# Fitting a Nanobody to an FeS Cluster Biogenesis Protein

How does a binder cover a surface that is oily in some places and charged in others? The target, an FeS cluster biogenesis domain-containing protein from Paenibacillus, presents a short helix bearing both charges, a loop with nonpolar side chains, and strands whose backbone offers hydrogen bonds.

Target sequence: MHITFTDSAVDQLKPHLQDGERSLKLLYDTEGCGCVVSGVPALMLVQEGEKDDVRGQGDPFEVLYQPRYEVFFEPKLTIDYSPQRRSFTLKSDNQIYTNELRFMRT

Starting nanobody: EVQLVESGGGLVQPGGSLTLSCAASGFSFGDDPMAWYRQAPGKKRELVAGVIGDILFIYMDSVKGRFTISRDNAKNSVYLQMNSLRAEDTAVYYCAAADLSLGNERYWGQGTLVTVSS

Backbone model:
């Protein structure tokens, strides 16, 4: 898995990564009303990876992910940020996964 | 040997419905992650829908509300119910599964063609 960040996305994310102690993690998160669980893609700041996290390739940022979710991602992804929507986009050359990629700060 | 076999493709009019099936042999789906991908003529494969166990469901926005993924462990099969089909849904549909015990290797079926045309 290889993730490229656009310049716009880098500008938004760089302030959160300056201390060198946090990493980005790509996952599918749940929308929790508890009746039906929908998976939505999310980008999360983590201080420590979980035991089963795998280190993906990223340009310029390294991205962690869990192997059980890898089948739901194409091998090459792009993360962009739209100043107009004030939201991140997760996409590939073939499709947009979401224009409202969650950015979760812990 | 692991084999995934898709079936249920065909010619259908816009607004119509089809049910795709993916049957596994040499492998039991259980709670393992499974996905449907599609490949339109002249394009690369794209994700359509996915499931882990029977609790987490993933749909791309282009199919959300129209497609439903399900599974039947007794038949070792997963299904994609496709409703309100559009011309842009025309593609070869592929079942994909991951073997988490072997370094996340992906297995693909041979594909089933869906043509949406009047």
């Amino acid at each position: 898995m290889h993730i490229t960040f656009t310049d716009s996305a880098v500008d938004q994310l760089k302030p959160h990564l300056q201390d060198g102690e946090r990493s980005l993690k790509l996952l599918y998160d749940t929308e929790g009303c508890g009746c039906v669980v929908s998976g939505v893609p999310a980008l999360m700041l983590v201080q420590e990876g979980e035991k089963d996290d795998v280190r993906g390739q990223g340009d310029p940022f390294e991205v962690l992910y869990q192997p059980r979710y890898e089948v739901f991602f194409e091998p090459k992804l792009t993360i962009d940020y739209s100043p107009q929507r004030r939201s991140f986009t997760l996409k590939s050359d073939n499709q947009i996964y979401t224009n409202e990629l969650r950015f979760m700060r812990t | 040997e692991v084999q995934l076999v898709e079936s249920g493709g065909g010619l259908v009019q816009p607004g119509g419905s089809l049910t795709l099936s993916c049957a596994a042999s040499g492998f039991s789906f259980g709670d393992d992650p499974m996905a449907w991908y599609r490949q339109a003529p002249g394009k690369k494969r794209e994700l359509v829908a996915g499931v882990i166990g029977d609790i987490l469901f993933i749909y791309m926005d282009s199919v959300k509300g129209r497609f439903t993924i399900s599974r039947d462990n007794a038949k070792n099969s997963v299904y994609l119910q496709m409703n309100s089909l559009r011309a842009e849904d025309t593609a070869v549909y592929y079942c994909a599964a991951a073997d988490l015990s072997l370094g996340n290797e992906r297995y693909w079926g041979q594909g089933t063609l869906v043509t949406v045309s009047s």

Structures and outcomes alike are in silico predictions from a model's assessment of the interface, not measurements. Numbering runs sequentially along each chain, without an antibody scheme. Each candidate is built on and compared with the reference, the best design so far. Residues belong to the binder unless marked as the target's.

## 1. D32N/M34V

Problem: In CDR1, Asp32 has no steady target contact, and Met34 only grazes target Phe72. What do asparagine and valine do here?

Solution: The calculation favors the pair, which becomes the reference. The contacts are unchanged and do not explain the gain.

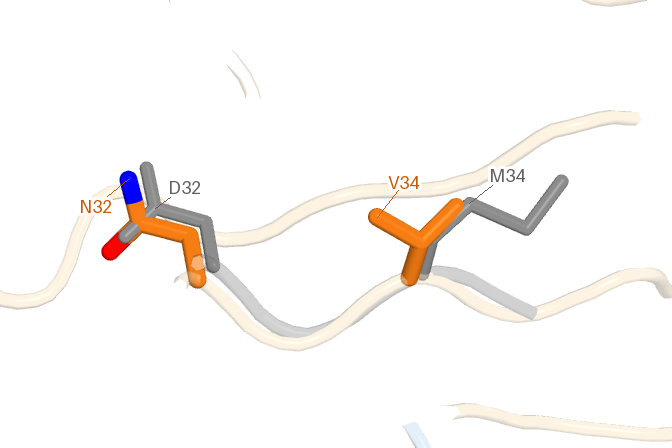
D32N/M34V, with old side chains gray and new ones orange; target residues, blue in other close-ups, are too distant to appear. Each close-up shows one of several predicted models, with close polar atoms joined by dashes; some don't hold up in repeat predictions, and the text doesn't count them.

## 2. N104G

Problem: Asn104 in CDR3 rests on target Pro67 and hydrogen-bonds to its backbone and to target Glu70. What happens without this side chain?

Solution: The modelled interaction gets stronger, and the edit is kept. Gly104 only brushes target Pro67, while framework Tyr37 gains a hydrogen bond to the backbone of target Phe73. Glycine may let the interface settle differently.

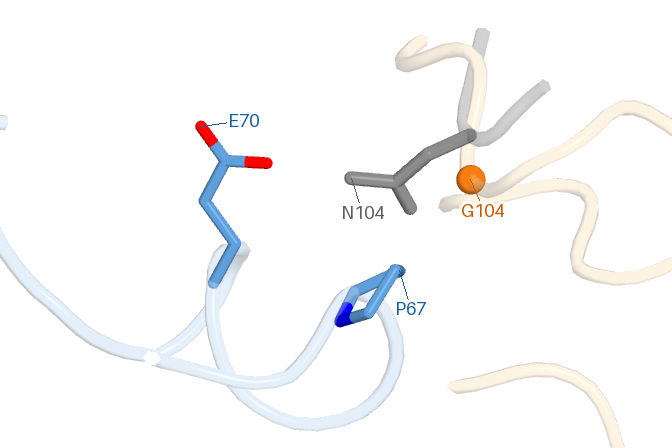
N104G beside target Pro67 and Glu70.

## 3. P33Y/G103Y

Problem: Pro33 in CDR1 nestles against target Arg68, Val71 and Phe72, while Gly103 in CDR3 skims target Pro67. How do two tyrosines fare?

Solution: This candidate is strongly disfavored, and the model cannot place it reliably. Crowding is plausible, but either ring could be responsible.

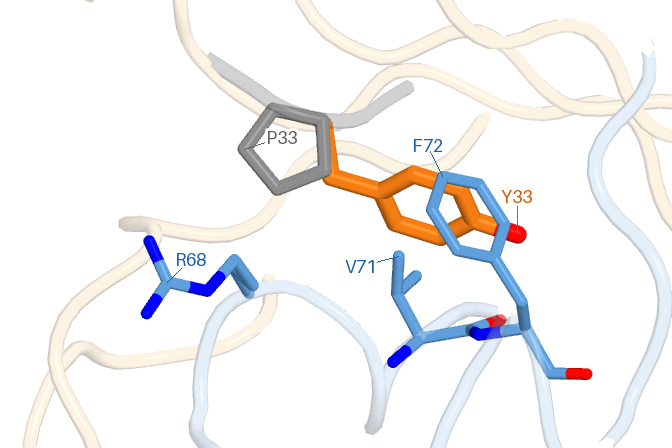
P33Y laid onto the earlier pose, with target Arg68, Val71 and Phe72.

## 4. L56V

Problem: Leu56 in CDR2 lies against target Val37 and Gly39. Does a shorter side chain matter?

Solution: Predicted binding is about the same, and the reference stays. Val56 meets target Thr30 and Val37, apparently trading one modest contact for another.

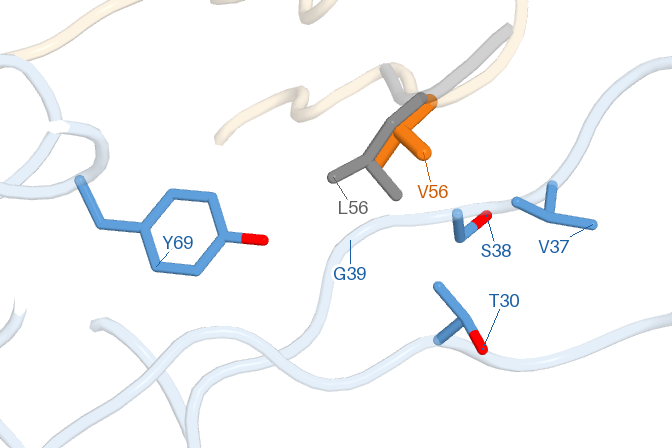
L56V with target Thr30, Val37, Ser38, Gly39 and Tyr69.

## 5. A96M/R106H

Problem: In CDR3, Ala96 just reaches target Val71. Arg106 contacts target Glu70 and Val71, making a salt bridge with the glutamate and a hydrogen bond to its backbone. What follows from methionine and histidine?

Solution: The pair is expected to reduce affinity greatly. Met96 presses on target Val71, and His106 keeps the packing but neither polar bond. Losing those bonds is a likely cause, though methionine's bulk may contribute.

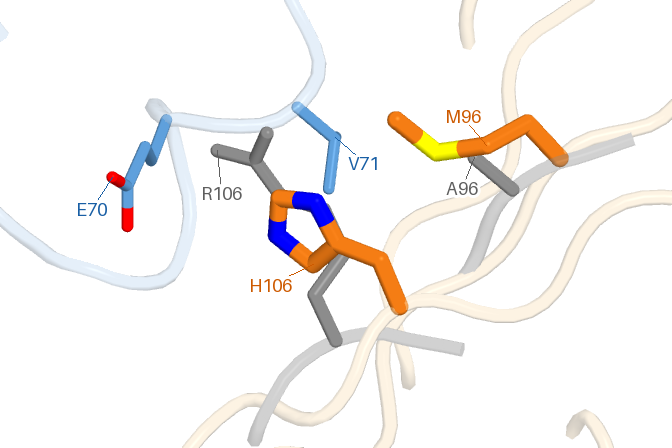
A96M/R106H with target Glu70 and Val71.

## 6. V34Y/A96I

Problem: Val34 and Ala96 make only glancing contact with target Phe72 and Val71, respectively. What if both grow?

Solution: The calculation sees little difference, so neither edit is kept. Ile96 now leans on target Val71, while Tyr34 remains peripheral. Both positions seem to have room to spare.

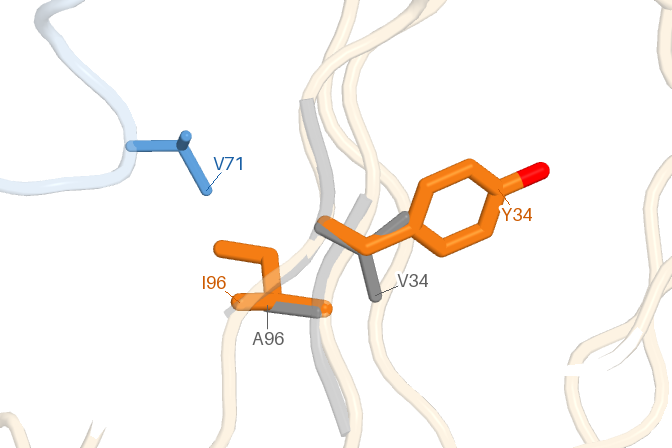
V34Y/A96I with target Val71.

## 7. P33R

Problem: Pro33 touches target Arg68, Val71 and Phe72, with target Glu70 nearby. How does arginine suit this mixed neighborhood?

Solution: The modelled interaction gets much weaker, and no dependable pose emerges. A long, charged side chain probably fits poorly where the compact ring sits.

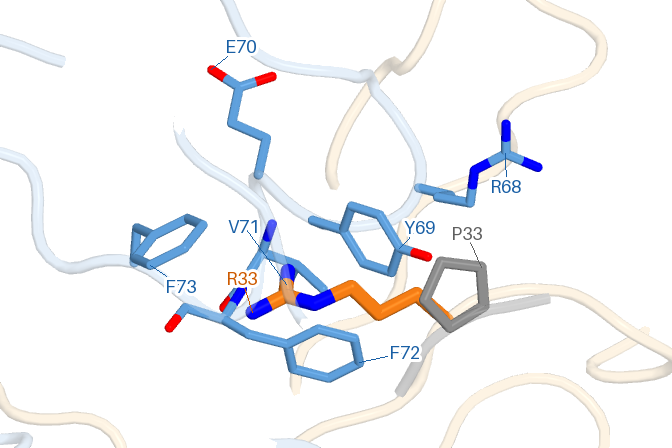
P33R laid onto the earlier pose, with target Arg68 through Phe73.

## 8. P33A/A35V

Problem: Pro33 spans target Arg68, Val71 and Phe72, and Ala35, also in CDR1, shares the phenylalanine. What if the first shrinks and the second grows?

Solution: The calculation heavily disfavors the exchange. Of those target residues, Ala33 retains only Phe72, while Val35 reaches Val71 and Phe72. Lost proline packing, crowding by valine, or both may be at work.

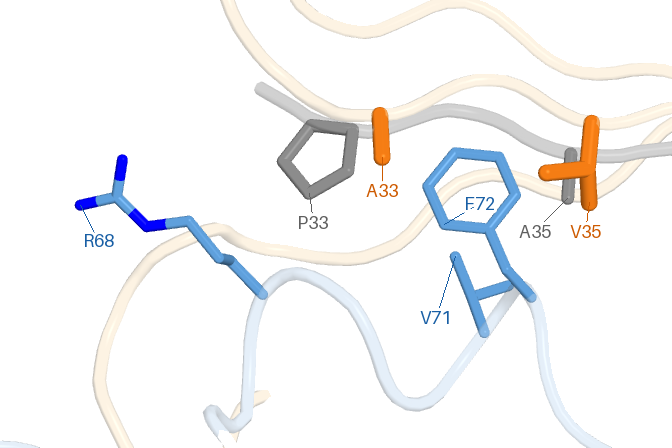
P33A/A35V with target Arg68, Val71 and Phe72.

## 9. R106G

Problem: Arg106 pairs with target Glu70 and lies against target Val71. What does glycine do at this CDR3 position?

Solution: The edit is expected to reduce affinity. Gly106 makes no lasting contact, and Tyr37 loses its bond to target Phe73. This lone edit suggests that arginine's contacts matter.

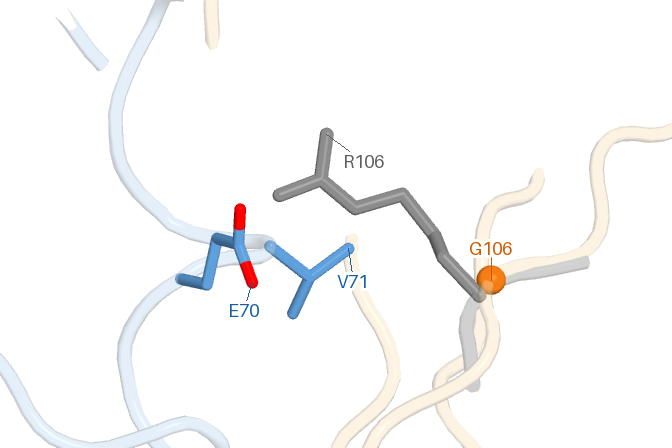
R106G with target Glu70 and Val71.

## 10. F57H

Problem: Phe57 in CDR2 covers target Val36 and pairs its backbone with those of target Val37 and Gly39. How does a more polar ring compare?

Solution: The modelled interaction gets weaker. His57 keeps the backbone bonds but leaves target Val36, and Tyr37 loses contacts with target Val71 and Phe73. Histidine may be too polar here.

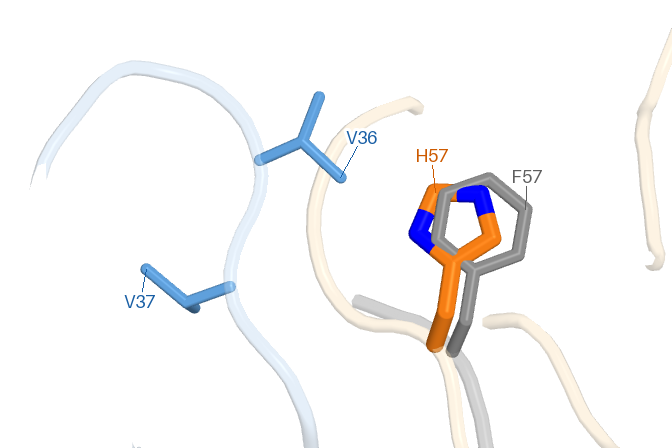
F57H with target Val36 and Val37.

## 11. V51L/I52L

Problem: In CDR2, Val51 grazes target Phe72, while Ile52 sits on target Tyr69 and Phe72. What comes of leucine at both?

Solution: The pair is expected to enhance affinity and becomes the reference. Leu51 stays marginal, whereas Leu52 adds target Arg68 to its contacts. Leucine's branching may suit the helix better, although neither edit is tested alone.

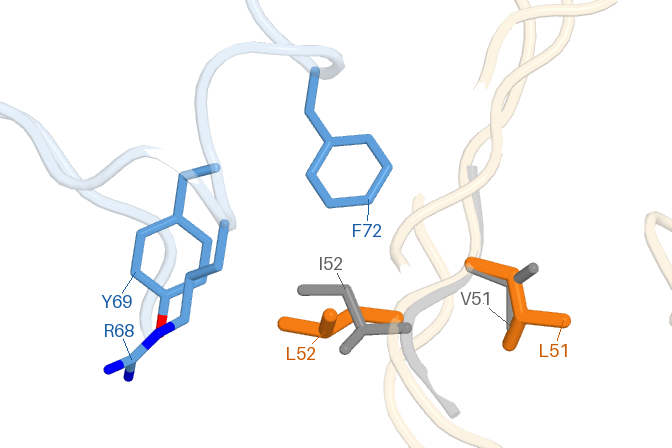
V51L/I52L with target Arg68, Tyr69 and Phe72.

## 12. I55Y/F57Y

Problem: Ile55 in CDR2 bonds backbone to backbone with target Val37. Phe57 does so with target Val37 and Gly39 while covering target Val36. What do tyrosines change?

Solution: Predicted affinity hardly moves, and the reference stands. Tyr55 only brushes target Val37, and Tyr57 keeps just the bond to target Gly39. Losing contact with target Val36 therefore seems insufficient to explain the histidine result.

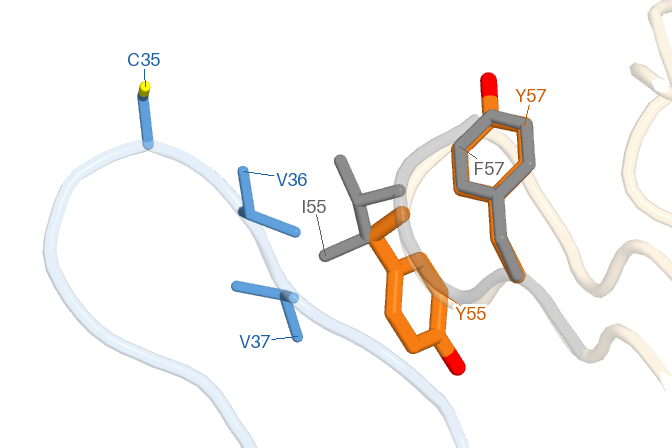
I55Y/F57Y with target Cys35, Val36 and Val37.

## 13. R106I

Problem: In the current reference, Arg106 rests on target Glu70 and forms a salt bridge with it. How does a branched hydrocarbon compare?

Solution: It is sharply disfavored by the calculation. The binder adopts a different pose, with Ile106 on target Arg68 and Phe72. The charge pair may help fix the nanobody's orientation.

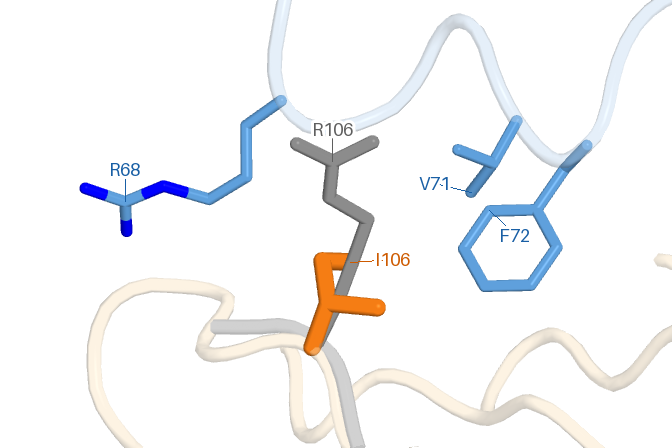
R106I, with the old binder laid onto the new pose beside target Arg68, Val71 and Phe72.

## 14. I55V/F57I

Problem: Ile55 and Phe57 both bond to the backbone of target Val37, and Phe57 also engages target Val36 and Gly39. What do smaller aliphatic residues bring?

Solution: The modelled interaction holds about level, and the edits are not kept. Val55 makes only light contacts, while Ile57 preserves the packing and backbone bonds. An aromatic ring appears unnecessary here.

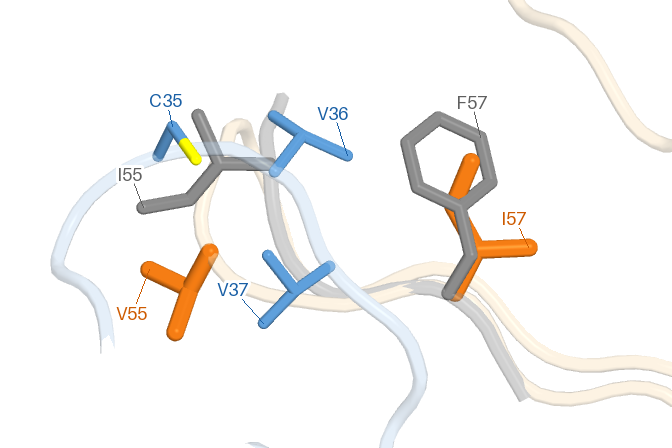
I55V/F57I with target Cys35, Val36 and Val37.

## 15. I58G

Problem: Ile58 in CDR2 contacts target Tyr28, Gly39 and Phe72. What does exchanging its bulk for flexibility do?

Solution: Predicted affinity falls steeply, and the model finds no trustworthy placement. Isoleucine probably fills the space between the target's strands and loop, and glycine may also loosen the neighboring backbone pairing.

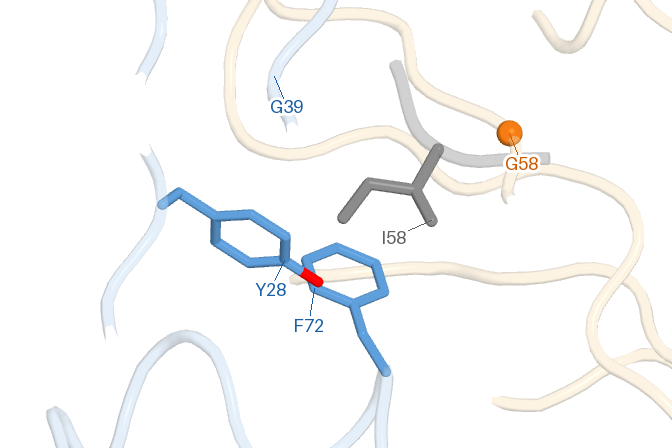
I58G with target Tyr28, Gly39 and Phe72.

## 16. P33M/V34F

Problem: Pro33 sits against target Arg68, Val71 and Phe72, the last of which Val34 skims. How do larger nonpolar residues fare?

Solution: The calculation strongly disfavors them. Both keep the same partners, but Leu52 loses its packing with target Arg68, as does Arg106 with target Glu70. Since position 34 accepts tyrosine in candidate 6, suspicion falls on losing proline's shape and rigidity, though the edits are not separated.

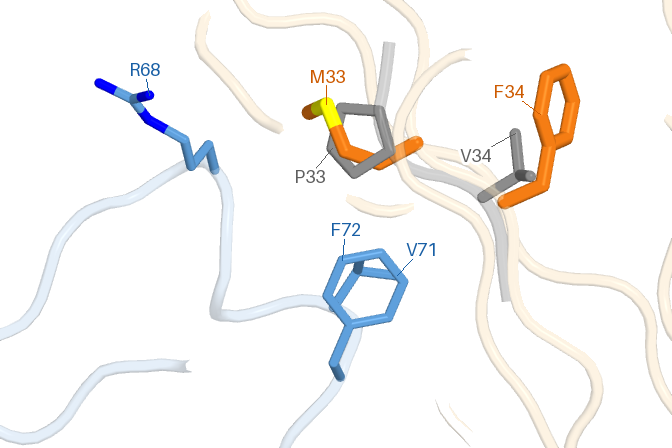
P33M/V34F with target Arg68, Val71 and Phe72.

## What does this target want?

The best design is candidate 11, which carries D32N/M34V/V51L/I52L/N104G and is strongly favored over the start, with a confidently predicted interface.

Final sequence: EVQLVESGGGLVQPGGSLTLSCAASGFSFGDNPVAWYRQAPGKKRELVAGLLGDILFIYMDSVKGRFTISRDNAKNSVYLQMNSLRAEDTAVYYCAAADLSLGGERYWGQGTLVTVSS

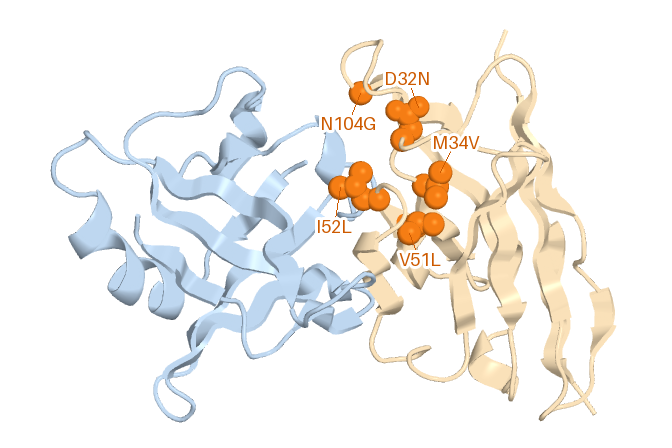
The final complex, with the target pale blue, the binder pale orange and side chains that differ from the start as orange spheres.

The predictions favor a close-fitting nonpolar cluster around target Phe72, built from Pro33, Ala35, Leu47, Leu52 and Ile58. They prefer proline at 33, where every candidate replacing it fares far worse, and isoleucine over glycine at 58. Leucines at 51 and 52 are favored as a pair, as are Asn32 and Val34.

Beside the target's helix, they favor arginine at 106 to meet target Glu70, and glycine over asparagine at 104. CDR2 pairs its backbone with target Val37 and Gly39, and positions 55 to 57 accept several largely hydrophobic side chains. Framework Tyr37, Lys44, Glu46, Leu47 and Met60 also contact the target, but no candidate tests them.

The predictions argue against replacing Pro33, emptying position 58, removing the charge at 106 or placing histidine at 57. Added bulk at 34 and 96 brings no computed benefit in the combinations tried.